# Glycosyltransferase from Akkermansia: a binder, mutation by mutation

Target, a glycosyltransferase from Akkermansia (possibly one domain of it): MSVSVSIIVPCYNVAAYLDQCMESLAGQSMEDIEIICVNDGSSDRTAEILREWRDRDGRVRVIDRKNSGVSAARNSGMEAAAGKYIGFVDPDDVVERNMFRRCLMRPWKKMRT

Starting binder: SREARIARIRERREAVEAEMDEVIERIKRAPRADAPPLIRRYRQLMNELMDLIEEFRRVSGQHEPFPLFEVPNREGYAPVAQ

In silico complex, binder last:
Amino acid sequence: MSVSVSIIVPCYNVAAYLDQCMESLAGQSMEDIEIICVNDGSSDRTAEILREWRDRDGRVRVIDRKNSGVSAARNSGMEAAAGKYIGFVDPDDVVERNMFRRCLMRPWKKMRT
Amino acid sequence: SREARIARIRERREAVEAEMDEVIERIKRAPRADAPPLIRRYRQLMNELMDLIEEFRRVSGQHEPFPLFEVPNREGYAPVAQ
Repeated sequence: MSVSVSIIVPCYNVAAYLDQCMESLAGQSMEDIEIICVNDGSSDRTAEILREWRDRDGRVRVIDRKNSGVSAARNSGMEAAAGKYIGFVDPDDVVERNMFRRCLMRPWKKMRT
Repeated sequence: SREARIARIRERREAVEAEMDEVIERIKRAPRADAPPLIRRYRQLMNELMDLIEEFRRVSGQHEPFPLFEVPNREGYAPVAQ
């Protein structure tokens, strides 16, 4: 089964927020997603929480890297992405259940101008 | 002013999005050997656009729909592990 959307989650010291974010991504109505979490050298329990999610949901992938900032973390996620589209989600956000289904139906640029 | 900052963010976003549209079409047509610098530029523009979206959120307090970025030419854009 092909992946429609690769969701890239750049993570750095976000243990306090991460479960809510991941629950919202795992619960998306669009099922043909992959969730690529990039652990940018966190010092809190972020890496442990991500490992637990990887074990819990086969669509979750984790990339560990030395801390180099959000742009580098995004780049690592983009390089690993297998989806037709890429989306970025901040780990302190919670995403509405139909967000990615809705975004594919109405591409970012064409409907807003 | 706040409105002036928002207007400048919107102008820059439009410019970045326009260049992204041009670059992705060039990637689709490019010989494989010419694609890597275009792919690097596309990624750079994606990062710039995300920074602008985050700034807009901070300045305006408004939440925008999530942008989805098309992945250019999968043959020249290899997502496999190293």

Every structure and outcome here is computed, not measured: a model predicts each complex, and its confidence in the interface stands in for binding.

## 1. Glutamine at 47, aspartate at 50

Q: The first mutant has glutamine in place of Asn47 and aspartate in place of Met50, both on the binder's helix 2. How does it compare with the starting design, which is the current lead?

A: It is expected to be a much weaker binder, so the starting design stays the lead. There, Asn47 packs against the target's Ser71 and Arg74 and hydrogen-bonds to Arg74 and Asn75, while Met50 packs on Arg74 and Phe88. The model finds no dependable placement for the mutant, so its new contacts cannot be read. A charged side chain probably suits the surface of Phe88 poorly, but the two mutations are not separated.

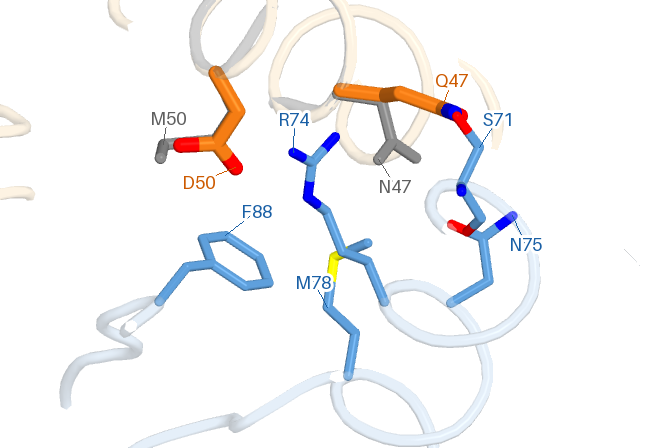
Aspartate in place of Met50 and glutamine in place of Asn47, laid onto the starting design's pose, near the target's Ser71, Arg74, Asn75, Met78 and Phe88; old side chains are gray, new ones orange and target residues blue. The close-ups each come from a single predicted structure, whose polar contacts are dashed; the text follows the consensus of the predictions, so the two can differ.

## 2. Glutamine at 54, valine at 66

Q: Glutamine in place of Glu54 (helix 2) is combined with valine in place of Phe66 (a loop). Does predicted affinity move?

A: It holds about level, and the current lead is kept. Glu54 forms a salt bridge with the target's Arg74 but sits near the like-charged Asp90; Gln54 hydrogen-bonds to both. Val66 gives up Phe66's contact with Phe88, keeps those with Val89, Val95 and Met99, and adds Phe100. Valine is smaller but still nonpolar, which may be why so much of the packing survives.

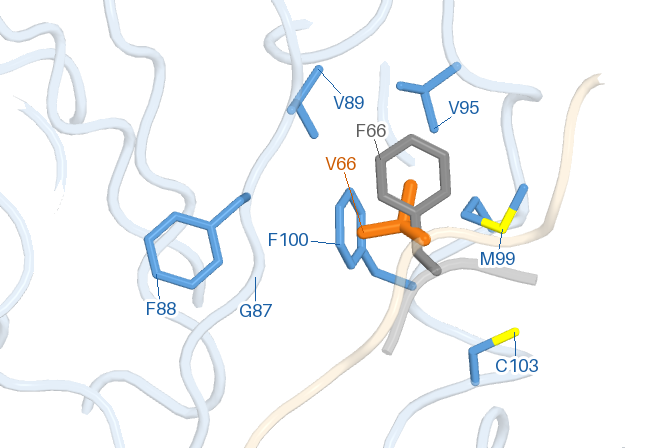
Valine in place of Phe66, with the target's Gly87, Phe88, Val89, Val95, Met99, Phe100 and Cys103.

## 3. Arginine at 68

Q: A single mutation puts arginine in place of Leu68, in the same loop. What follows?

A: Predicted affinity falls sharply, and the lead does not change. Leu68 packs among the target's Val5, Tyr85, Phe100, Cys103 and Leu104. With Arg68 the model offers no trustworthy pose. The likely reason is that a positive charge is a poor match for such a largely nonpolar setting.

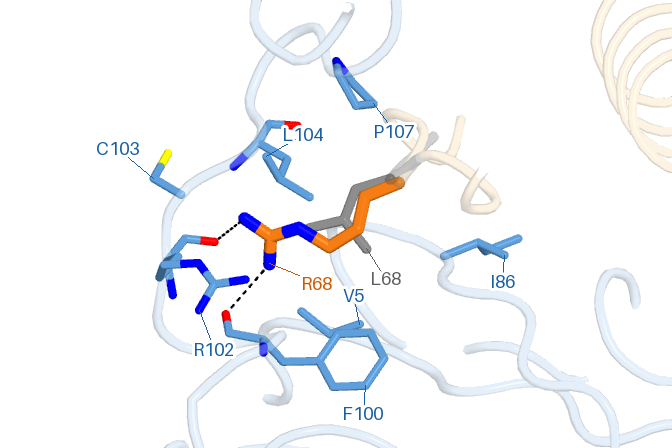
Arginine in place of Leu68, with the target's Val5, Ile86, Phe100, Arg102, Cys103, Leu104 and Pro107.

## 4. Arginine at 69, leucine at 77

Q: Arginine now replaces Phe69 and leucine replaces Tyr77, both in loops. Stronger, weaker or neither?

A: Neither, as far as the prediction can tell; the current lead stands. Phe69 packs on the target's Phe88 and pairs backbone to backbone with Ile86. Arg69 loses the packing but keeps the pairing, which does not depend on the side chain and may help explain the tolerance. Tyr77's hydrogen bond to the backbone of Met78 disappears, as Leu77 makes no lasting contact. Elsewhere, the binder's Met46 gains packing on Phe88 and its Arg57 a salt bridge with Asp90.

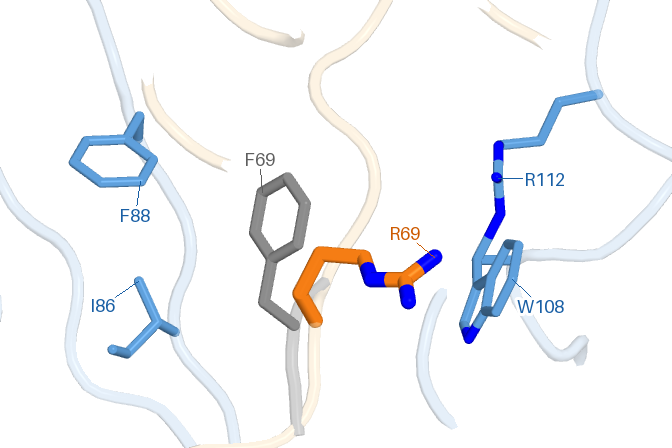
Arginine in place of Phe69, with the target's Ile86, Phe88, Trp108 and Arg112.

## 5. Glutamine at 46, methionine at 68

Q: Glutamine goes in place of Met46 on helix 2, and methionine in place of Leu68 in the loop. What is the effect?

A: This mutant is expected to be a weaker binder and is set aside. Met46 packs on the target's Met78, whereas Gln46 makes only marginal contact there. Met68 touches the same five target residues as Leu68. That points towards the polar side chain at 46 as the likelier problem, though the pair cannot prove it.

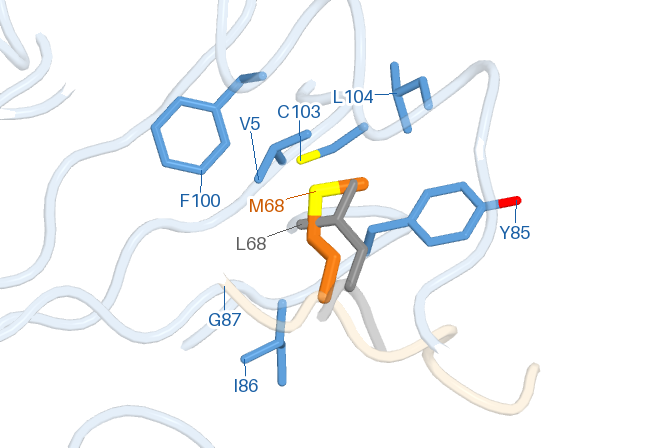
Methionine in place of Leu68, with the target's Val5, Tyr85, Ile86, Gly87, Phe100, Cys103 and Leu104.

## 6. Tyrosine at 71

Q: Tyrosine is placed in place of Val71, in the loop that runs beside the target's Lys84. Does it help or hurt?

A: Predicted affinity rises, and this mutant becomes the current lead. Both residues pair backbone to backbone with Lys84 and pack on Tyr85 and Ile86. Tyr71 also packs on Ala81, and its side chain hydrogen-bonds to the backbone of Met78. A larger aromatic residue with a polar hydroxyl plausibly supplies both gains, which come despite the loss of the salt bridge between the binder's Arg43 and the target's Glu79.

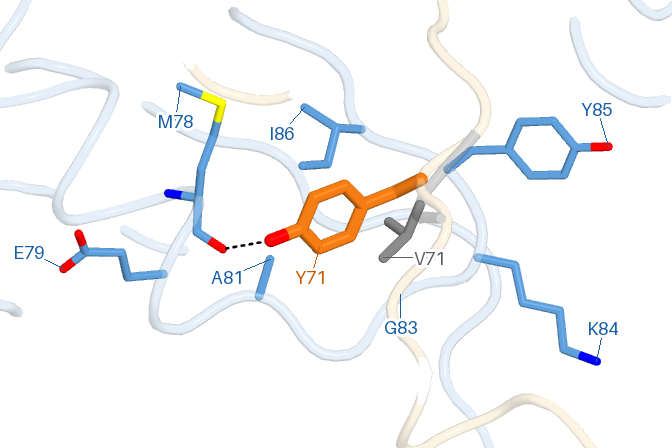
Tyrosine in place of Val71, with the target's Met78, Glu79, Ala81, Gly83, Lys84, Tyr85 and Ile86.

## 7. Leucine at 24, isoleucine at 46

Q: Two nonpolar swaps come together: leucine in place of Ile24 on helix 1 and isoleucine in place of Met46 on helix 2. How does the mutant fare?

A: It is expected to be a stronger binder and takes over as the current lead. Residue 24 has no lasting target contact before or after. Met46 packs on the target's Met78; Ile46 packs on Met78 and Phe88. The added nonpolar contact is a reasonable explanation, but the mutations are not tested apart. The binder's Tyr71 also gains packing on Met78, while Leu68 loses Phe100.

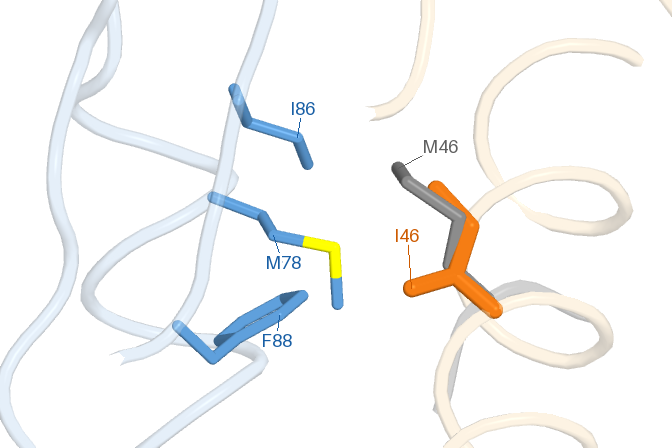
Isoleucine in place of Met46, with the target's Met78, Ile86 and Phe88.

## 8. Aspartate at 14

Q: Aspartate in place of Glu14 on helix 1 keeps the negative charge on a shorter side chain. Is there a change?

A: No clear one; the lead remains in place. Glu14 has no steady contact, while Asp14 forms a salt bridge with the target's Arg112. The binder's Arg13, however, now lies near that same like-charged arginine, and Leu68 loses its packing on Tyr85. These shifts may offset the new bridge.

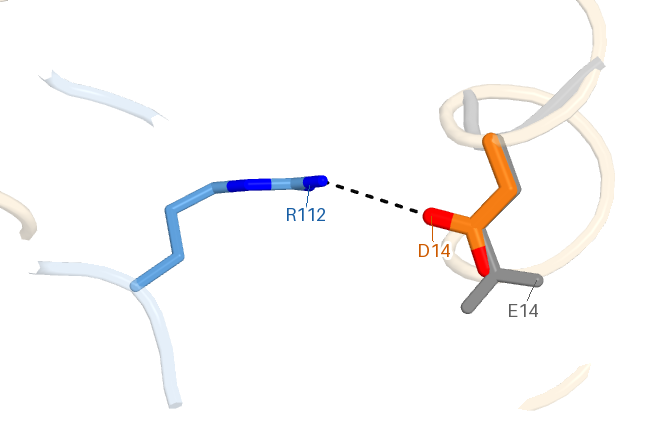
Aspartate in place of Glu14, with the target's Arg112.

## 9. Glutamate at 62, glycine at 79

Q: Glutamate replaces Gln62 and glycine replaces Pro79, both in loops. What does the prediction say?

A: Predicted affinity is essentially unchanged, so nothing is carried forward. Neither position has a lasting target contact before or after the mutations, which fits the flat result.

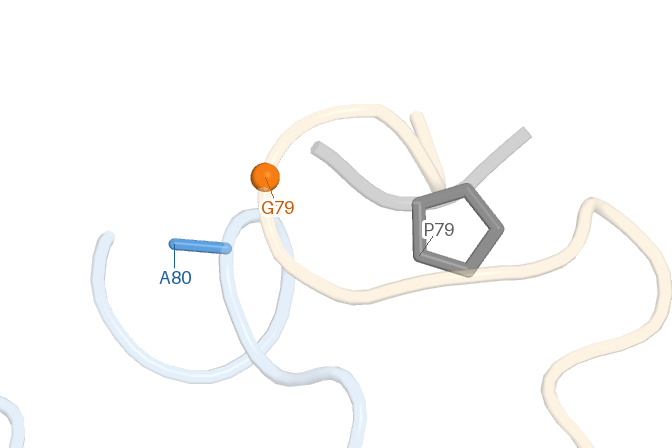
Glycine in place of Pro79, with the earlier binder laid onto the new pose and the target's Ala80 shown.

## 10. Tryptophan at 17

Q: A charged residue gives way to a large aromatic one: tryptophan in place of Glu17, on helix 1. Which way does binding go?

A: The mutant is predicted to bind about as well as the current lead, which is retained. Glu17 packs on the target's Trp108 and hydrogen-bonds to it. Trp17 packs on Trp108 and Arg112 without that hydrogen bond, and the binder's Ile53 loses its own contact with Trp108. More aromatic surface here seems to be balanced by what is given up.

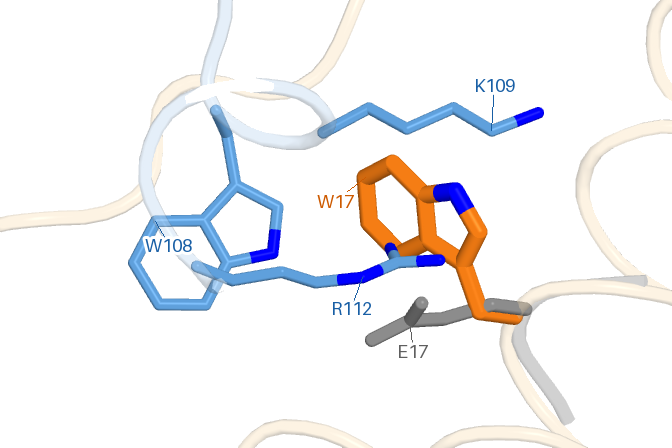
Tryptophan in place of Glu17, with the target's Trp108, Lys109 and Arg112.

## 11. Aspartate at 43

Q: Aspartate in place of Arg43 reverses a charge on helix 2. What happens?

A: Predicted affinity falls, and the mutation is dropped. Arg43 packs on the target's Met78 and Glu79; Asp43 keeps only Met78. A negative side chain near Glu79 is probably unfavorable. The binder's Tyr71 also loses its hydrogen bond to the backbone of Met78.

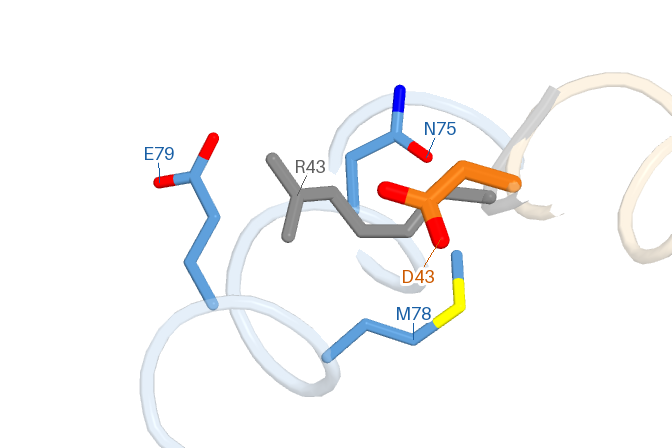
Aspartate in place of Arg43, with the target's Asn75, Met78 and Glu79.

## 12. Phenylalanine at 49

Q: Phenylalanine takes the place of Leu49, on helix 2. Does the larger ring pay off?

A: Not measurably in the prediction: the mutant ranks level with the lead, which stays. Leu49 only grazes the target's Trp108, while Phe49 packs on it. The binder's Glu17 loses its hydrogen bond to that same tryptophan, which may cancel the gain.

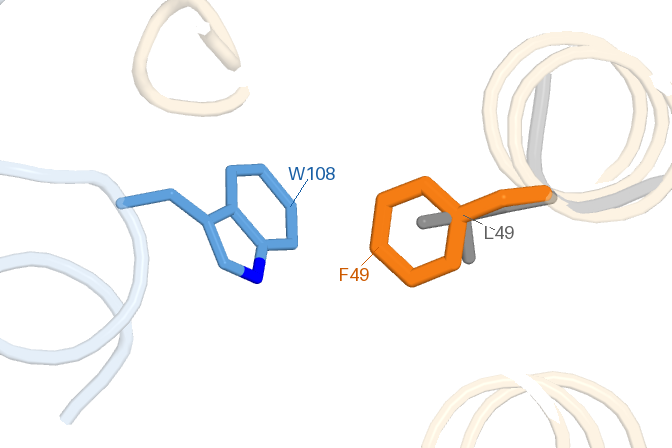
Phenylalanine in place of Leu49, with the target's Trp108.

## 13. Valine at 50, histidine at 54

Q: Helix 2 receives two mutations, valine in place of Met50 and histidine in place of Glu54. What is the result?

A: The mutant is expected to be a stronger binder and becomes the current lead. Val50 keeps Met50's packing on the target's Arg74 and Phe88. Glu54 bridges to Arg74 but lies near the like-charged Asp90; His54 hydrogen-bonds to Asp90 instead. Easing that repulsion may contribute, though valine's share is unknown. The binder's Arg43 also regains its salt bridge with Glu79, and His63 gains a hydrogen bond to Asp93.

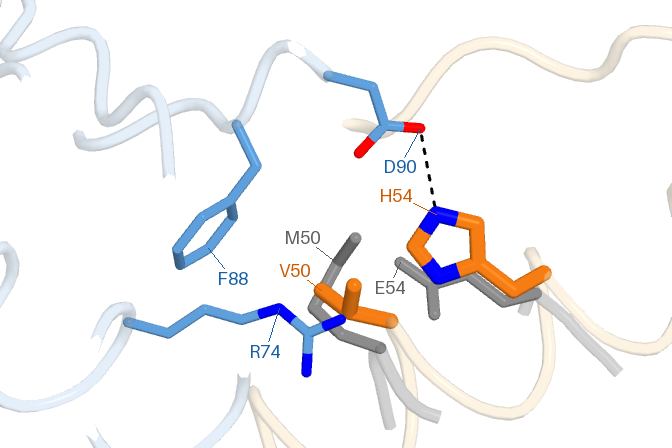
Valine in place of Met50 and histidine in place of Glu54, with the target's Arg74, Phe88 and Asp90.

## 14. Asparagine at 65, methionine at 69

Q: Two loop mutations follow: asparagine in place of Pro65 and methionine in place of Phe69. Any shift?

A: Predicted affinity stays about the same, and so does the lead. Asn65 packs on the target's Met99, which Pro65 hardly meets. Met69 retains the backbone pairing with Ile86 and the packing on Phe88, and adds packing on Ile86. Another nonpolar side chain appears to serve at 69, while losses by the binder's His63 and Leu68 may offset the additions.

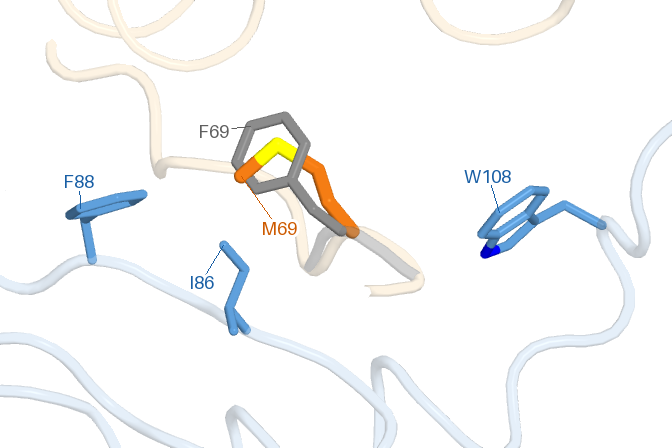
Methionine in place of Phe69, with the target's Ile86, Phe88 and Trp108.

## 15. Proline at 50

Q: Position 50 on helix 2 changes again, with proline in place of Val50. How does that turn out?

A: This is expected to be a weaker binder, and Val50 is kept. Both residues pack on the target's Arg74 and Phe88, so contacts at 50 do not explain the drop. Proline generally fits poorly within a helix, which may matter here. The binder's Arg43 loses its salt bridge with Glu79, and Phe69 its packing on Phe88.

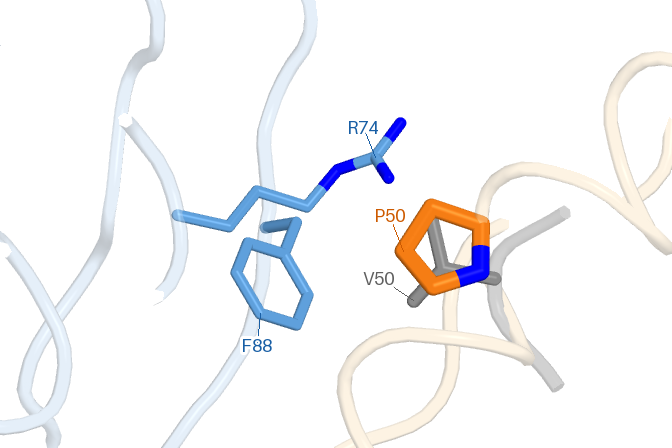
Proline in place of Val50, with the target's Arg74 and Phe88.

## 16. Asparagine at 51, tyrosine at 68

Q: Asparagine in place of Asp51 on helix 2 is paired with tyrosine in place of Leu68 in the loop. Where does this leave the design?

A: Predicted affinity falls, leaving the current lead unchanged. Asp51 has a salt bridge with the target's Arg74; Asn51, being uncharged, has only a hydrogen bond. Tyr68 packs on Gly87, Phe100 and Cys103 but loses Val5, Tyr85 and Leu104. Either change could weaken binding, and the mutant does not say which dominates.

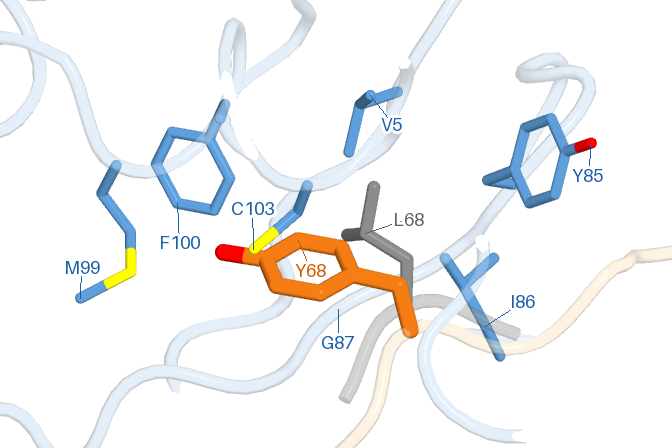
Tyrosine in place of Leu68, with the target's Val5, Tyr85, Ile86, Gly87, Met99, Phe100 and Cys103.

## 17. Aspartate at 43, serine at 51

Q: Aspartate in place of Arg43 returns, now with serine in place of Asp51, also on helix 2. What is predicted?

A: A weaker binder, so neither mutation is carried forward. Asp43 keeps packing on the target's Met78 but loses Arg43's salt bridge with Glu79. Ser51 makes no lasting contact, where Asp51 bridges to Arg74. Losing two charge pairings is a likely cause, with the shares unresolved.

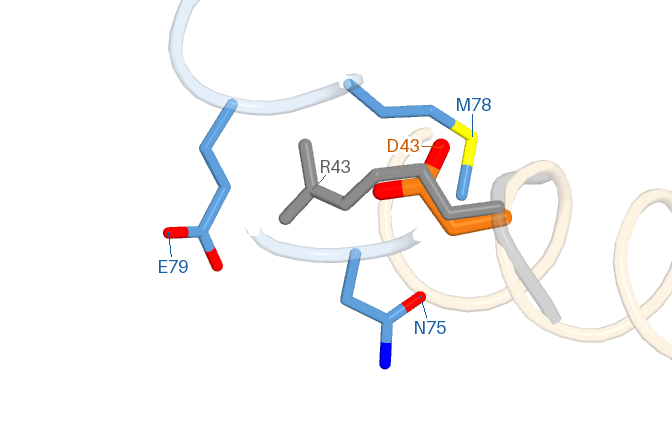
Aspartate in place of Arg43, with the target's Asn75, Met78 and Glu79.

## 18. Aspartate at 57, tyrosine at 66

Q: Aspartate in place of Arg57, on helix 2, joins tyrosine in place of Phe66, in the loop. Better or worse?

A: Worse: predicted affinity falls and the lead holds. Arg57 forms a salt bridge with the target's Asp90, while Asp57 has no steady contact. Tyr66 keeps the packing on Phe88 and Asp90 and adds a hydrogen bond to Asp90. The charge reversal at 57 is therefore the likelier culprit, though not an isolated one. The binder's His54 also loses its hydrogen bond to Asp90.

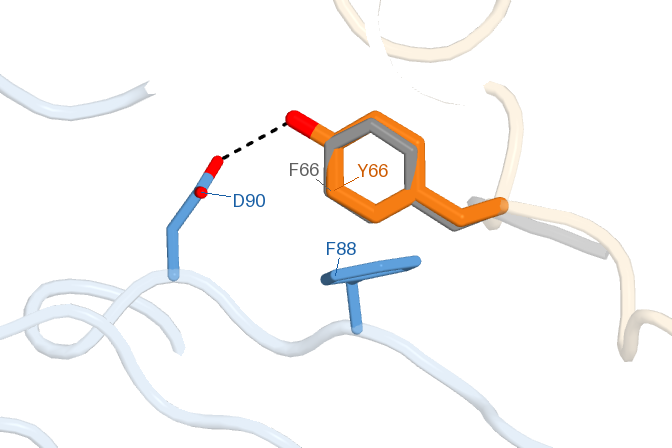
Tyrosine in place of Phe66, with the target's Phe88 and Asp90.

## 19. Serine at 42, leucine at 71

Q: Serine in place of Tyr42 on helix 2 comes with leucine in place of Tyr71 in the loop. What becomes of binding?

A: The mutant is expected to be a weaker binder, and the current lead survives. Tyr42 only brushes the target's Trp108, and Ser42 has no steady contact. Tyr71 loses far more: Leu71 packs on Ile86 alone, without the backbone pairing to Lys84 or the hydrogen bond to the backbone of Met78. Leucine's lack of a polar group probably contributes, although the two mutations are not separated.

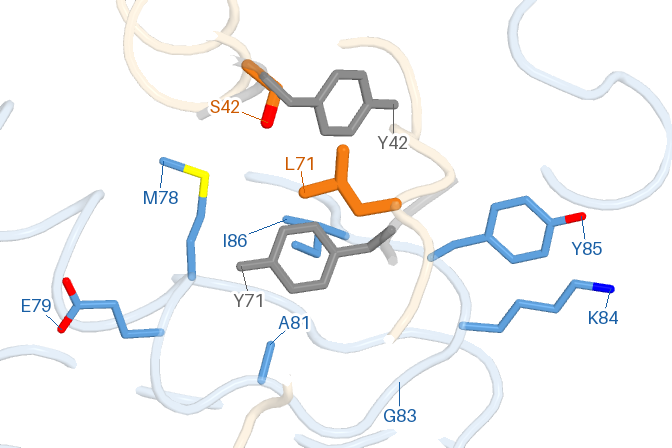
Leucine in place of Tyr71 and serine in place of Tyr42, with the target's Met78, Glu79, Ala81, Gly83, Lys84, Tyr85 and Ile86.

## The best design

The overall best is the mutant from question 13. It carries leucine in place of Ile24, isoleucine in place of Met46, valine in place of Met50, histidine in place of Glu54 and tyrosine in place of Val71. It is expected to be a much stronger binder than the starting design.

Final binder: SREARIARIRERREAVEAEMDEVLERIKRAPRADAPPLIRRYRQLINELVDLIHEFRRVSGQHEPFPLFEYPNREGYAPVAQ

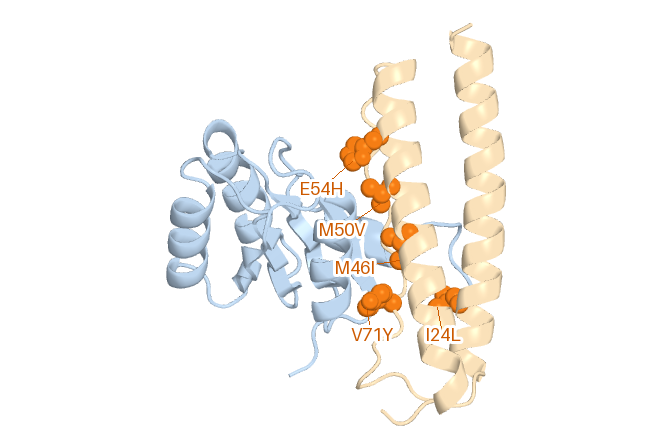
The whole final complex, with the target pale blue, the binder pale orange and the side chains that differ from the start shown as orange spheres.

## What this target wants from a binder

The predictions favor a nonpolar loop residue at 68, set among the target's Val5, Tyr85, Phe100, Cys103 and Leu104. Leucine is the best choice seen. Arginine alone is strongly disfavored; methionine and tyrosine appear only in weaker pairs, so their own effects remain open.

At 71, they favor tyrosine, which packs on Met78, Ala81, Tyr85 and Ile86 and hydrogen-bonds to the backbone of Met78. Its gain over valine is isolated; leucine's disadvantage is not.

On helix 2, positions 46 and 50 face Met78, Arg74 and Phe88 and appear to suit compact nonpolar side chains. Isoleucine and valine sit in the best design, though each arrives with a partner. Proline at 50 is disfavored on its own, and polar glutamine at 46 or charged aspartate at 50 occurs only in weaker pairs.

Charge should complement the target. A positive residue at 43 suits Glu79, and reversing it is unfavorable even alone. A negative residue at 51 facing Arg74 and a positive one at 57 facing Asp90 look useful, on paired evidence only. At 54, histidine avoids placing a negative charge near Asp90, but its separate benefit is unproven.

Other positions look forgiving: 14, 17 and 49 each accept the single mutation tried, and 69 tolerates arginine or methionine in paired mutants while its backbone pairing with Ile86 persists. Extra contact with Trp108 brings no clear predicted gain. The main things to avoid are charge in the nonpolar pocket around 68, proline within helix 2, and like charges facing Glu79 or Asp90.